Client: The target is a DNA-binding protein from Bacillota, and the sequence may be only one domain of it.
Target sequence: MQKIKVCNSLAKIRKSKGYTQIQLSELTGISQQYISSVERGIIVPTIQRAIQLAEVLGECYGNIFYKCIKG
Starting binder, a minibinder of 88 residues: SLSAADELRTLAQQMADLNLYFVQSNPKVSSERRERFESIYRRIEAAVTGNSADPEELEELFEELDAAFQEILEELEELEAADEEEAA

The two are predicted to dock like this:
């Protein structure tokens, strides 16, 4: 049975906008460790944090966080 | 017509769905914290489905949901730190 997971393109989008994790941390107020954990797929952000990231990156949240099939 | 507030509510609900899936699929989440999160999620679902949601009430429910989810994230972070200490 395929396993559905929460995936993210946060690192890809962050890098495409020219931000380091530290720079994104400074812009959002979210710790660098939190951002790293999200990018690694260890955690999914809270609703508030997901909105903050989407706003700073200028992206629809659905381009950043979404359900995916991992096999 | 849809307002900016309606669009933000839709976004919050979509993220709540992703958060629910994470909580339900992660074996490290304690059953007590999972059940607390799920209880709040069901209240949001009922309010949205019933078309009875006062915007302020719904906003408070989303804040409660985020607080419950944050406790789950803190639990997972503590477990990760303990594992790293043990491995070191």
């Amino acid at each position: 049975m395929q396993k559905i997971k929460v995936c993210n393109s946060l690192a890809k989008i962050r890098k495409s906008k020219g931000y380091t994790q530290i720079q994104l941390s400074e812009l959002t107020g979210i710790s660098q460790q939190y951002i790293s954990s999200v990018e690694r797929g260890i955690i999914v952000p809270t609703i508030q944090r997901a909105i903050q990231l989407a706003e700073v990156l200028g992206e629809c949240y659905g381009n950043i966080f979404y359900k995916c099939i991992k096999g | 017509s849809l307002s900016a507030a309606d669009e933000l509510r839709t976004l919050a609900q979509q993220m709540a769905d992703l958060n629910l899936y994470f909580v339900q699929s992660n074996p490290k989440v304690s059953s007590e914290r999972r059940e607390r999160f799920e209880s709040i999620y069901r209240r949001i679902e009922a309010a949205v489905t019933g078309n009875s949601a006062d915007p302020e009430e719904l906003e408070e429910l989303f804040e409660e949901l985020d607080a419950a989810f944050q406790e789950i994230l803190e639990e997972l972070e503590e477990l990760e730190a303990a594992d790293e200490e043990e491995a070191a």
Everything we discuss is computed, not measured: the structures are models, and each change in binding reflects how favourably a structure prediction model rates that variant's interface.

Client: Start with F22M on helix 1 of the binder. If we swap in that variant, does the binder hold onto the target any differently?

Consultant: Yes, it is predicted to lose hold. In the starting design, the binder's F22 rests against I43 and V44, two greasy residues in a loop of the target. With M22, the model no longer places the side chain with any confidence. A likely reason is that methionine is slimmer and floppier than phenylalanine's flat ring, so it fills the same space less firmly. F22 stays, and the starting design remains the running best.

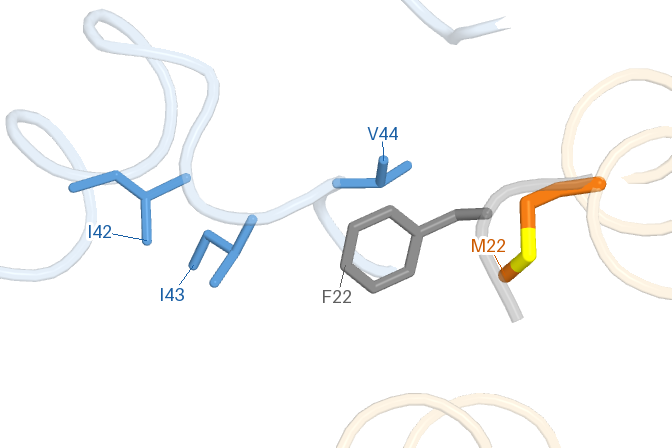
F22M in close-up, with the old side chain in gray, the new one in orange and the target's I42, I43 and V44 in blue. Here and below, any dashes link polar atoms that lie close in one sampled model; the text goes by what most predictions agree on, which may be fewer bonds.

Client: One position back on the same helix is Y21. Would you keep the Y21F variant or drop it?

Consultant: Keep it; predicted binding improves. The binder's Y21 hydrogen-bonds to the backbone of the target's I4 and lies against I4, K5 and V6, all on a strand. F21 gives up that hydrogen bond but keeps all three neighbours and adds the target's K67. The edit removes only a hydroxyl, so the inference is that this spot rewards a nonpolar surface more than it misses one polar contact. F21 is carried forward in the new running best.

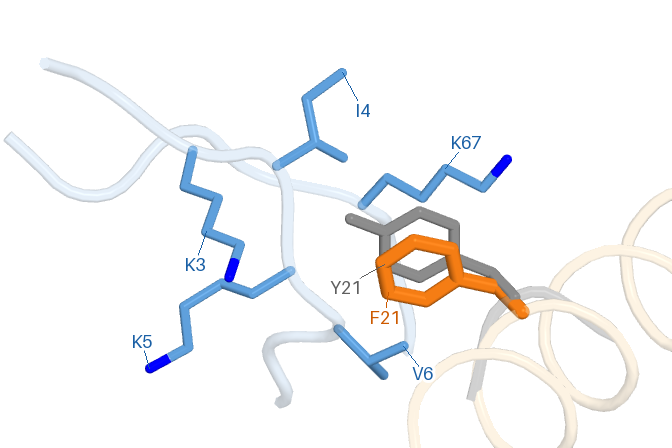
Y21F in close-up, with the target's K3, I4, K5, V6 and K67.

Client: Next is A12K, also on helix 1. Does it weaken or strengthen the binder's grip on the target?

Consultant: It weakens it, by the model's estimate. A12 is a small residue that only grazes the target's I47, and K12 finds no lasting partner on the target. The whole pose shifts as well. The binder's M15 loses I51, N19 loses its hydrogen bond to the backbone of P45, and F21 loses K5. Lysine is long and charged where alanine is tiny, so it probably cannot be accommodated without pushing the helix out of place. A12 stays in the running best.

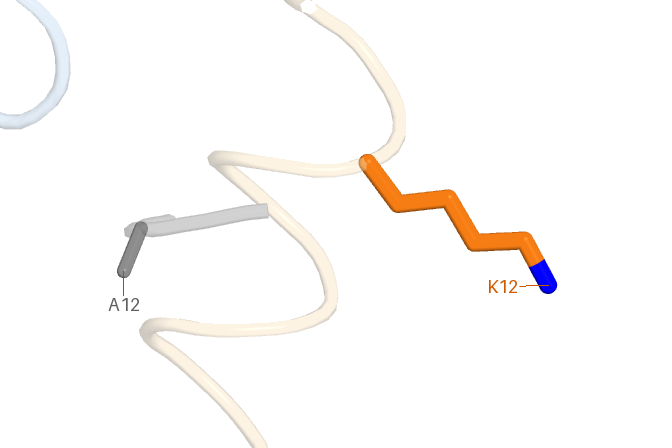
A12K in close-up, with the old binder laid onto the new pose; no target residue is close enough to be drawn.

Client: Now a pair, F21W on helix 1 with F62N on helix 3. True or false: together they would boost the binder's affinity for the target.

Consultant: False; predicted affinity goes down. W21 still lies against the target's I4 and K67 but loses K5 and V6. N62 touches I47 as lightly as F62 did. Nearby, the binder's M15 trades I51 for P45 and A50. Tryptophan's extra bulk may fit the strand less well, and asparagine swaps a greasy ring for a polar group, but the two edits came together, so neither can be blamed alone. F21 and F62 both stay.

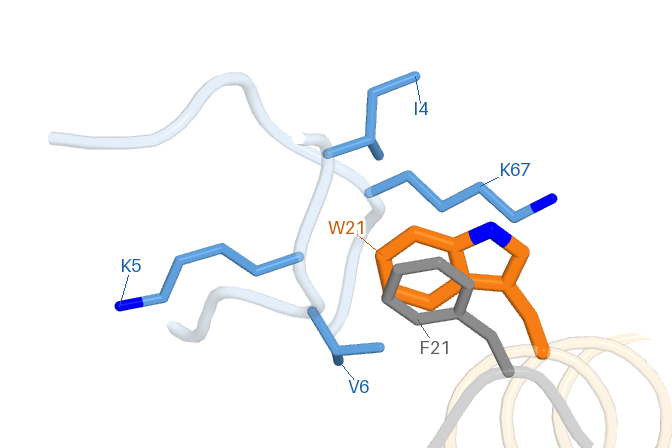
F21W in close-up, with the target's I4, K5, V6 and K67.

Client: Further along helix 3 is L73. Does L73P make the binder–target association less stable?

Consultant: Yes, it is predicted to become less stable. The contacts don't show why: P73 rests against the target's Y34 and I43 just as L73 did, and the binder's Q70 even picks up T46. The likelier cause lies within the binder, since proline is a poor fit for the middle of a helix and may disturb the surface that helix 3 presents. The running best keeps L73.

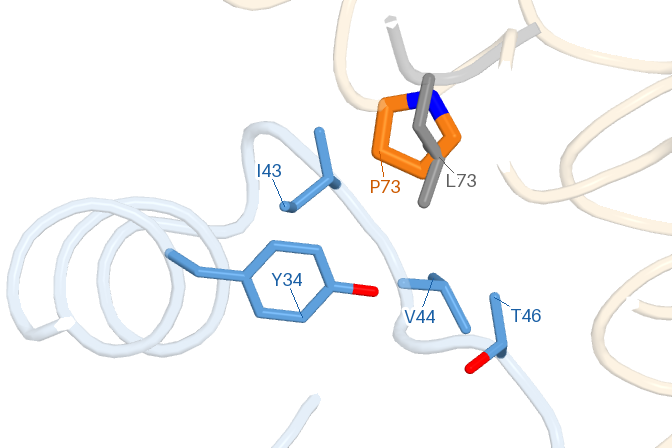
L73P in close-up, with the target's Y34, I43, V44 and T46.

Client: Another pair: L11S on helix 1 and E80D on helix 3. If we swap in both, does the binder hold on any differently?

Consultant: Yes, the model expects it to lose hold. S11 still meets the target's Y61, but serine is smaller and more polar than leucine, so it probably offers that ring less greasy surface. D80, one carbon shorter than glutamate, loses E80's faint touch on I42. The binder's M15 gains A50 and F65 but loses I51, and L73 loses Y34. The test doesn't separate the two edits. L11 and E80 are both retained.

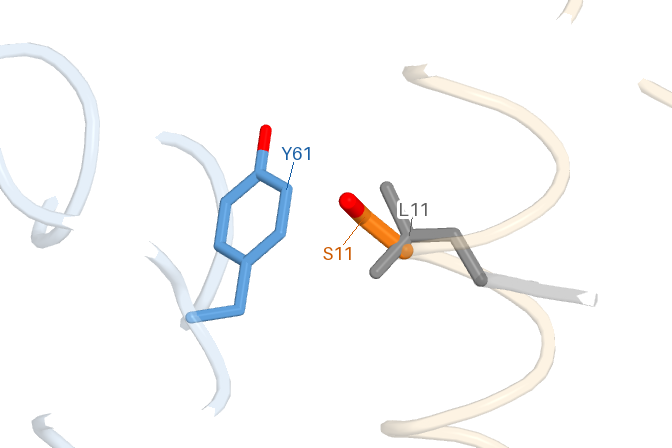
L11S in close-up, with the target's Y61.

Client: Then take position 80 alone. Would you keep the E80R variant or drop it?

Consultant: Drop it; predicted binding suffers badly. E80 only brushes the target's I42, and R80 has no lasting contact at all. Elsewhere, the binder's N19 loses its hydrogen bond to the backbone of P45, and F21 loses V6. Arginine reverses the charge and adds length, which may disturb the fit, but these contacts don't fully account for so large a drop. E80 stays in the running best.

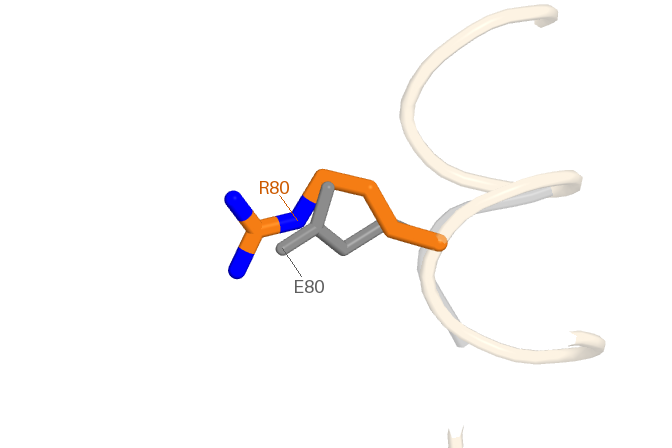
E80R in close-up, with the old binder laid onto the new pose; no target residue is close enough to be drawn.

Client: Back on helix 1, consider M15H. Does it weaken or strengthen the grip?

Consultant: It strengthens it, according to the prediction. M15 lies against the target's I47, I51 and Y61. H15 hydrogen-bonds to the backbone of P45 and to Y61, while resting against P45, I47, A50, Y61 and F65. It gives up I51, which the binder's L11 now reaches, and N19 loses its own hydrogen bond to P45's backbone. Histidine is both flat and polar, so it can plausibly serve the greasy and the hydrogen-bonding parts of this site at once. H15 joins F21 in the new running best.

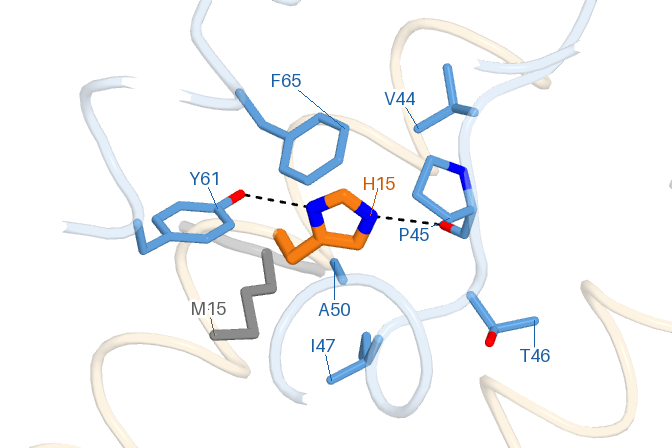
M15H in close-up, with the target's V44, P45, T46, I47, A50, Y61 and F65.

Client: With H15 in place, look one turn further along the helix, at N19D. True or false: it would boost the binder's affinity for the target.

Consultant: False; the predicted affinity falls steeply. N19 makes only light contact with the target's V44, P45, T46 and I47, and D19 has no position the model trusts. The two side chains are nearly the same size, so the main difference is aspartate's negative charge, which probably sits poorly beside mostly greasy residues. N19 remains.

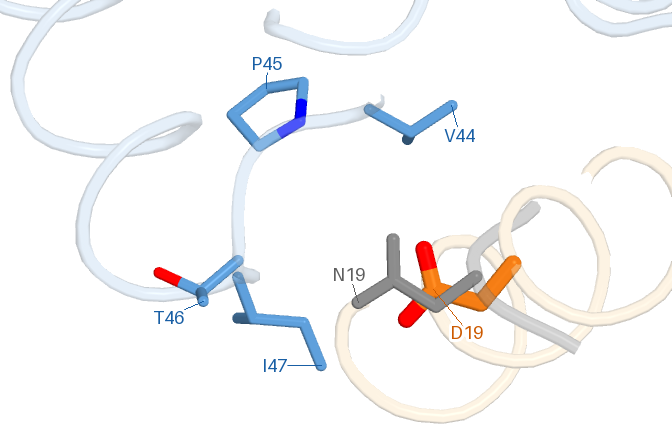
N19D in close-up, with the target's V44, P45, T46 and I47.

Client: Now F22I on helix 1 together with F69W on helix 3. Does the pair make the association less stable?

Consultant: Yes, far less stable in the model. Before the change, the binder's F22 rests against the target's I43 and V44, and F69 against V44, P45 and T46, so the two rings share one loop. Afterwards neither I22 nor W69 is placed reliably. One edit removes a ring and the other enlarges one, so the fit to the loop may fail on either side, and this test cannot say which matters more. Both phenylalanines stay.

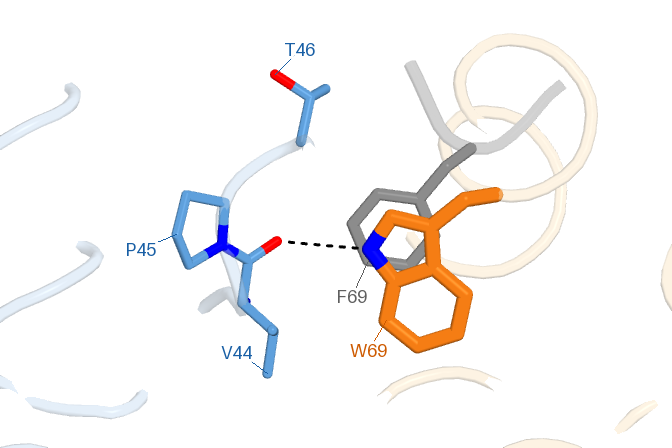
F69W in close-up, with the target's V44, P45 and T46.

Client: Take F62M on helix 3 by itself. If we swap it in, does the binder hold on any differently?

Consultant: Yes, it is predicted to lose much of its hold. F62 only skims the target's I47, yet with M62 the model has no dependable placement for the side chain. Methionine is still greasy, so what goes missing is the rigid aromatic ring. Such a slight contact doesn't explain a loss this large. The running best keeps F62.

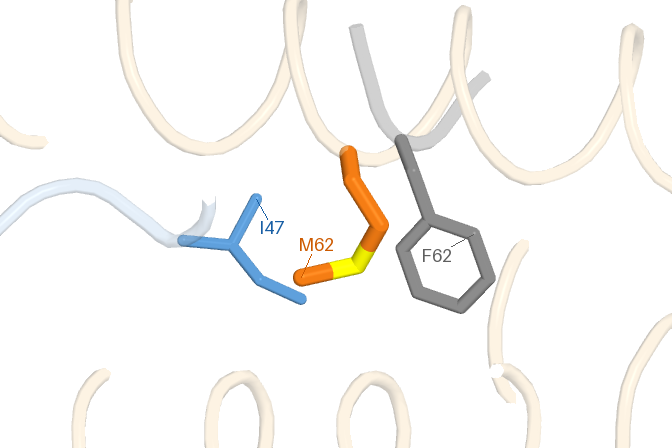
F62M in close-up, with the target's I47.

Client: Back to position 22, this time with F22P. Keep the variant or drop it?

Consultant: Drop it; binding is expected to suffer heavily. F22's contacts with the target's I43 and V44 can't be counted on once P22 is there, because its modelled position is unreliable. Proline removes the aromatic ring and also tends to kink or break a helix, so the damage may come from both. F22 stays.

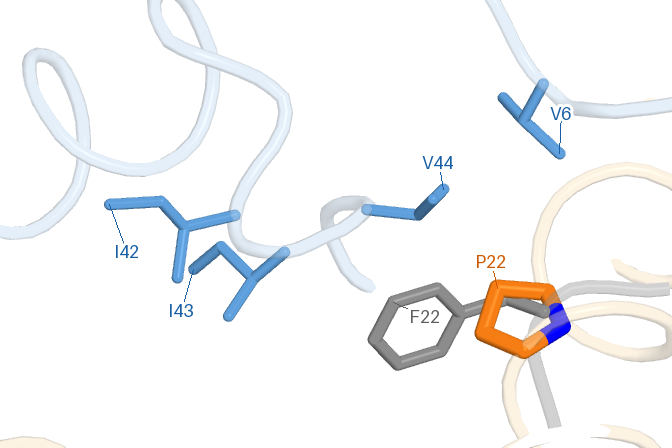
F22P in close-up, with the variant laid onto the earlier design's pose and the target's V6, I42, I43 and V44.

Client: H15 is already in the running best. Would H15Y weaken or strengthen the grip?

Consultant: It weakens it severely, on the model's reckoning. H15 has hydrogen bonds to P45's backbone and to Y61 of the target, within a ring of contacts that includes I47, A50 and F65. Y15 has no trustworthy placement, so none of that can be assumed to survive. Tyrosine is also aromatic and polar, but it is larger than histidine, and the pocket probably has no room for the difference. H15 is kept.

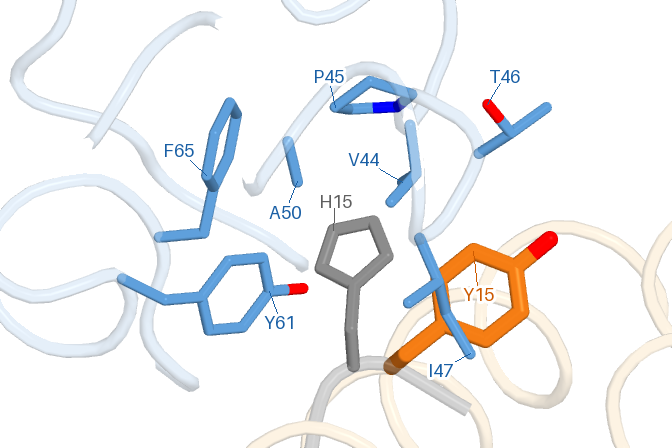
H15Y in close-up, with the target's V44, P45, T46, I47, A50, Y61 and F65.

Client: Position 62 again, now F62V. True or false: it would boost the binder's affinity for the target.

Consultant: False; affinity is predicted to drop sharply. That is despite V62 making a firmer contact with the target's I47 than F62 does, so the contacts point the other way. Valine is much smaller than phenylalanine and has no ring, and F62 may matter for more than its touch on I47, perhaps by filling space within the binder. F62 stays in the running best.

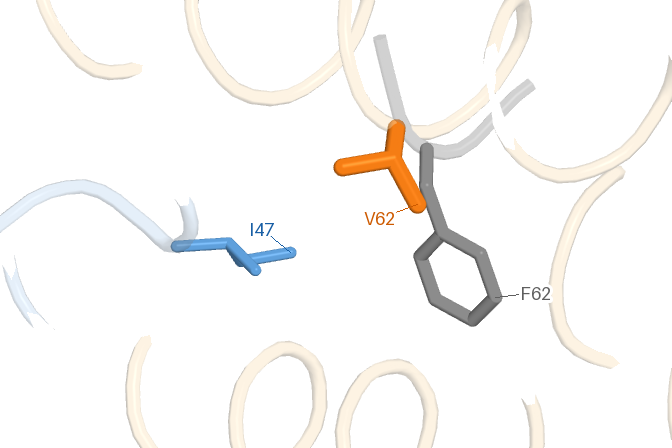
F62V in close-up, with the target's I47.

Client: A pair on helix 1: N19Q with F21L. Does it make the association less stable?

Consultant: No, the association is predicted to become more stable. N19 only brushes the loop, whereas Q19 hydrogen-bonds to the backbone of the target's P45 and rests against I47. F21 lies against I4 and K67, while L21 covers I4, K5 and V6. Glutamine's extra length probably helps it reach the loop without adding a charge, and leucine stays greasy. How much each edit contributes is unknown. Both go forward, so the running best now has H15, Q19 and L21.

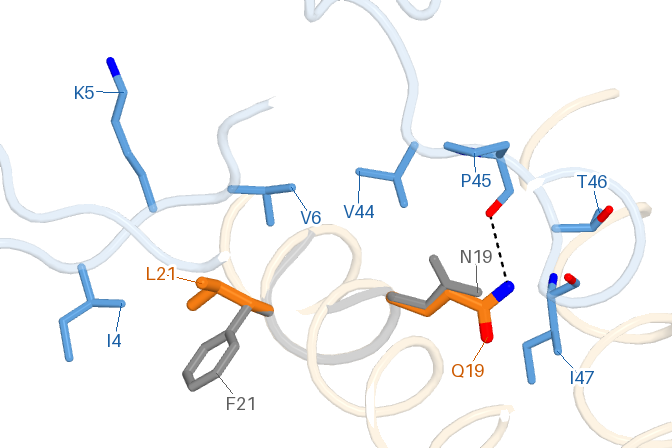
F21L and N19Q in close-up, with the target's I4, K5, V6, V44, P45, T46 and I47.

Client: In this new context, try H15M, which restores the starting residue. Does the binder hold onto the target any differently?

Consultant: Yes, it loses a great deal of its predicted hold. M15 still rests against the target's P45, I47, A50 and F65, but both of histidine's hydrogen bonds are gone, along with the contact to Y61. The binder's Q19 also loses I47. Methionine has no group suited to replacing those hydrogen bonds, which is the probable cost. H15 stays.

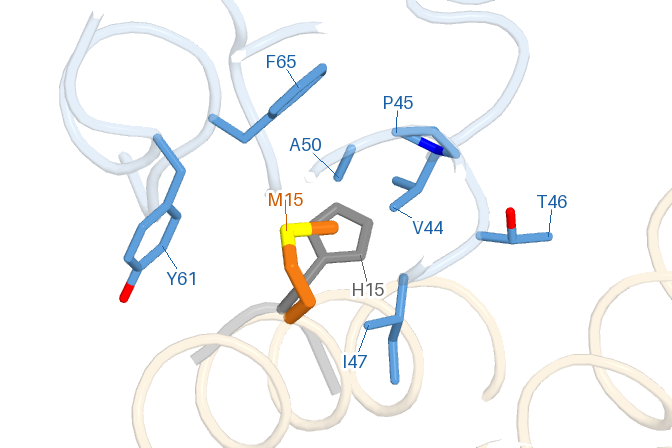
H15M in close-up, with the target's V44, P45, T46, I47, A50, Y61 and F65.

Client: And H15F, which keeps a flat ring at that position? Keep it or drop it?

Consultant: Drop it; predicted binding is much poorer. F15 touches every target residue that H15 does and adds V44, so greasy contact isn't what is missing. The hydrogen bonds to P45's backbone and to Y61 are, because phenylalanine has no polar group. The binder's L11 also loses I51. The inference is that shape alone doesn't satisfy this site. H15 is retained.

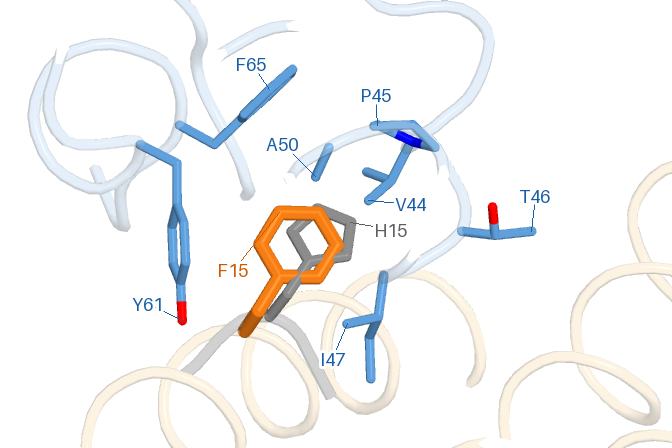
H15F in close-up, with the target's V44, P45, T46, I47, A50, Y61 and F65.

Client: Last, H15M combined with E77M on helix 3. Does the pair weaken or strengthen the grip?

Consultant: It weakens it greatly, as modelled. M15 keeps only the target's I47 and A50, and again has no hydrogen bonds. M77 does gain I43, where E77 had no lasting contact, and the binder's F22 and E80 both pick up I42, but L11 loses I51. H15M alone was already predicted to be far worse, so the added greasy contact evidently doesn't make up for losing histidine. What E77M would do by itself is untested. H15 and E77 both stay.

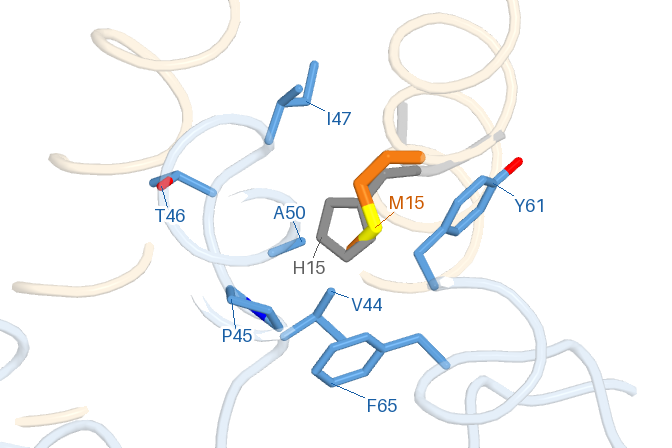
H15M in close-up, from the variant that also carries E77M, with the target's V44, P45, T46, I47, A50, Y61 and F65.

Client: Which design stands as the overall best, and how does it compare with the start?

Consultant: It is the running best with M15H, N19Q and Y21L relative to the start, position 21 having passed through phenylalanine on the way. It is predicted to be far better than the starting design, with a confidently modelled interface.
Final binder: SLSAADELRTLAQQHADLQLLFVQSNPKVSSERRERFESIYRRIEAAVTGNSADPEELEELFEELDAAFQEILEELEELEAADEEEAA

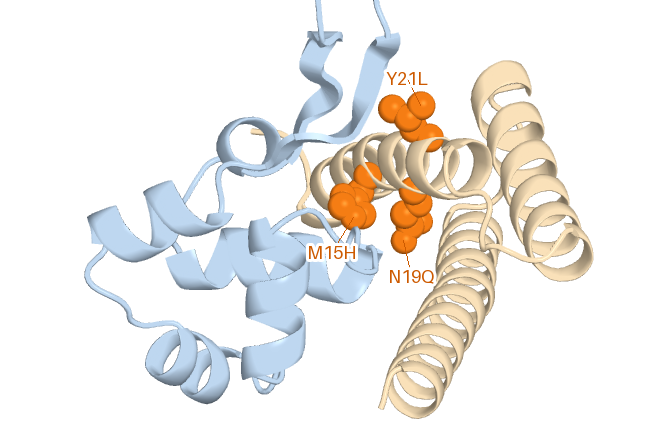
The whole final complex, with the target in pale blue, the binder in pale orange and the side chains that differ from the start as orange spheres.

Client: So what does this target want from a binder?

Consultant: The predictions favor two helices that combine greasy cover with a few well-placed hydrogen bonds. On helix 1, position 15 is the clearest case. Histidine meets the target's P45 and Y61 with both kinds of contact, and methionine, phenylalanine and tyrosine are all predicted to be far worse there. Position 19 favors an uncharged side chain that can reach P45's backbone. Glutamine does so in the best design, though it arrived together with F21L, while aspartate is strongly disfavored.

Position 21 faces the strand around the target's I4 to V6 and favors a nonpolar residue. Phenylalanine beats tyrosine there, and leucine does well alongside Q19. Tryptophan looks doubtful, though it was tried only with F62N. Position 22 wants phenylalanine against I43 and V44: methionine and proline both lose, as does isoleucine in a pair. L11 seems to belong against Y61 and I51, though its serine swap was also paired. Position 12 should stay small, since lysine there shifts the pose.

On helix 3, keep F62, whose tested replacements all fare worse even though its contact is slight. F69 covers the loop from V44 to T46, but it was tested only alongside F22I. D66 hydrogen-bonds to the backbone of I47 and Q48 and, like L18 of helix 1 against the second strand, was never varied, so its value is inferred from contacts alone. Keep L73 rather than proline, and avoid arginine at position 80.

Above all, the predictions warn against proline within these helices, against new charge at positions 12 and 19, and against judging an edit by greasy contact alone.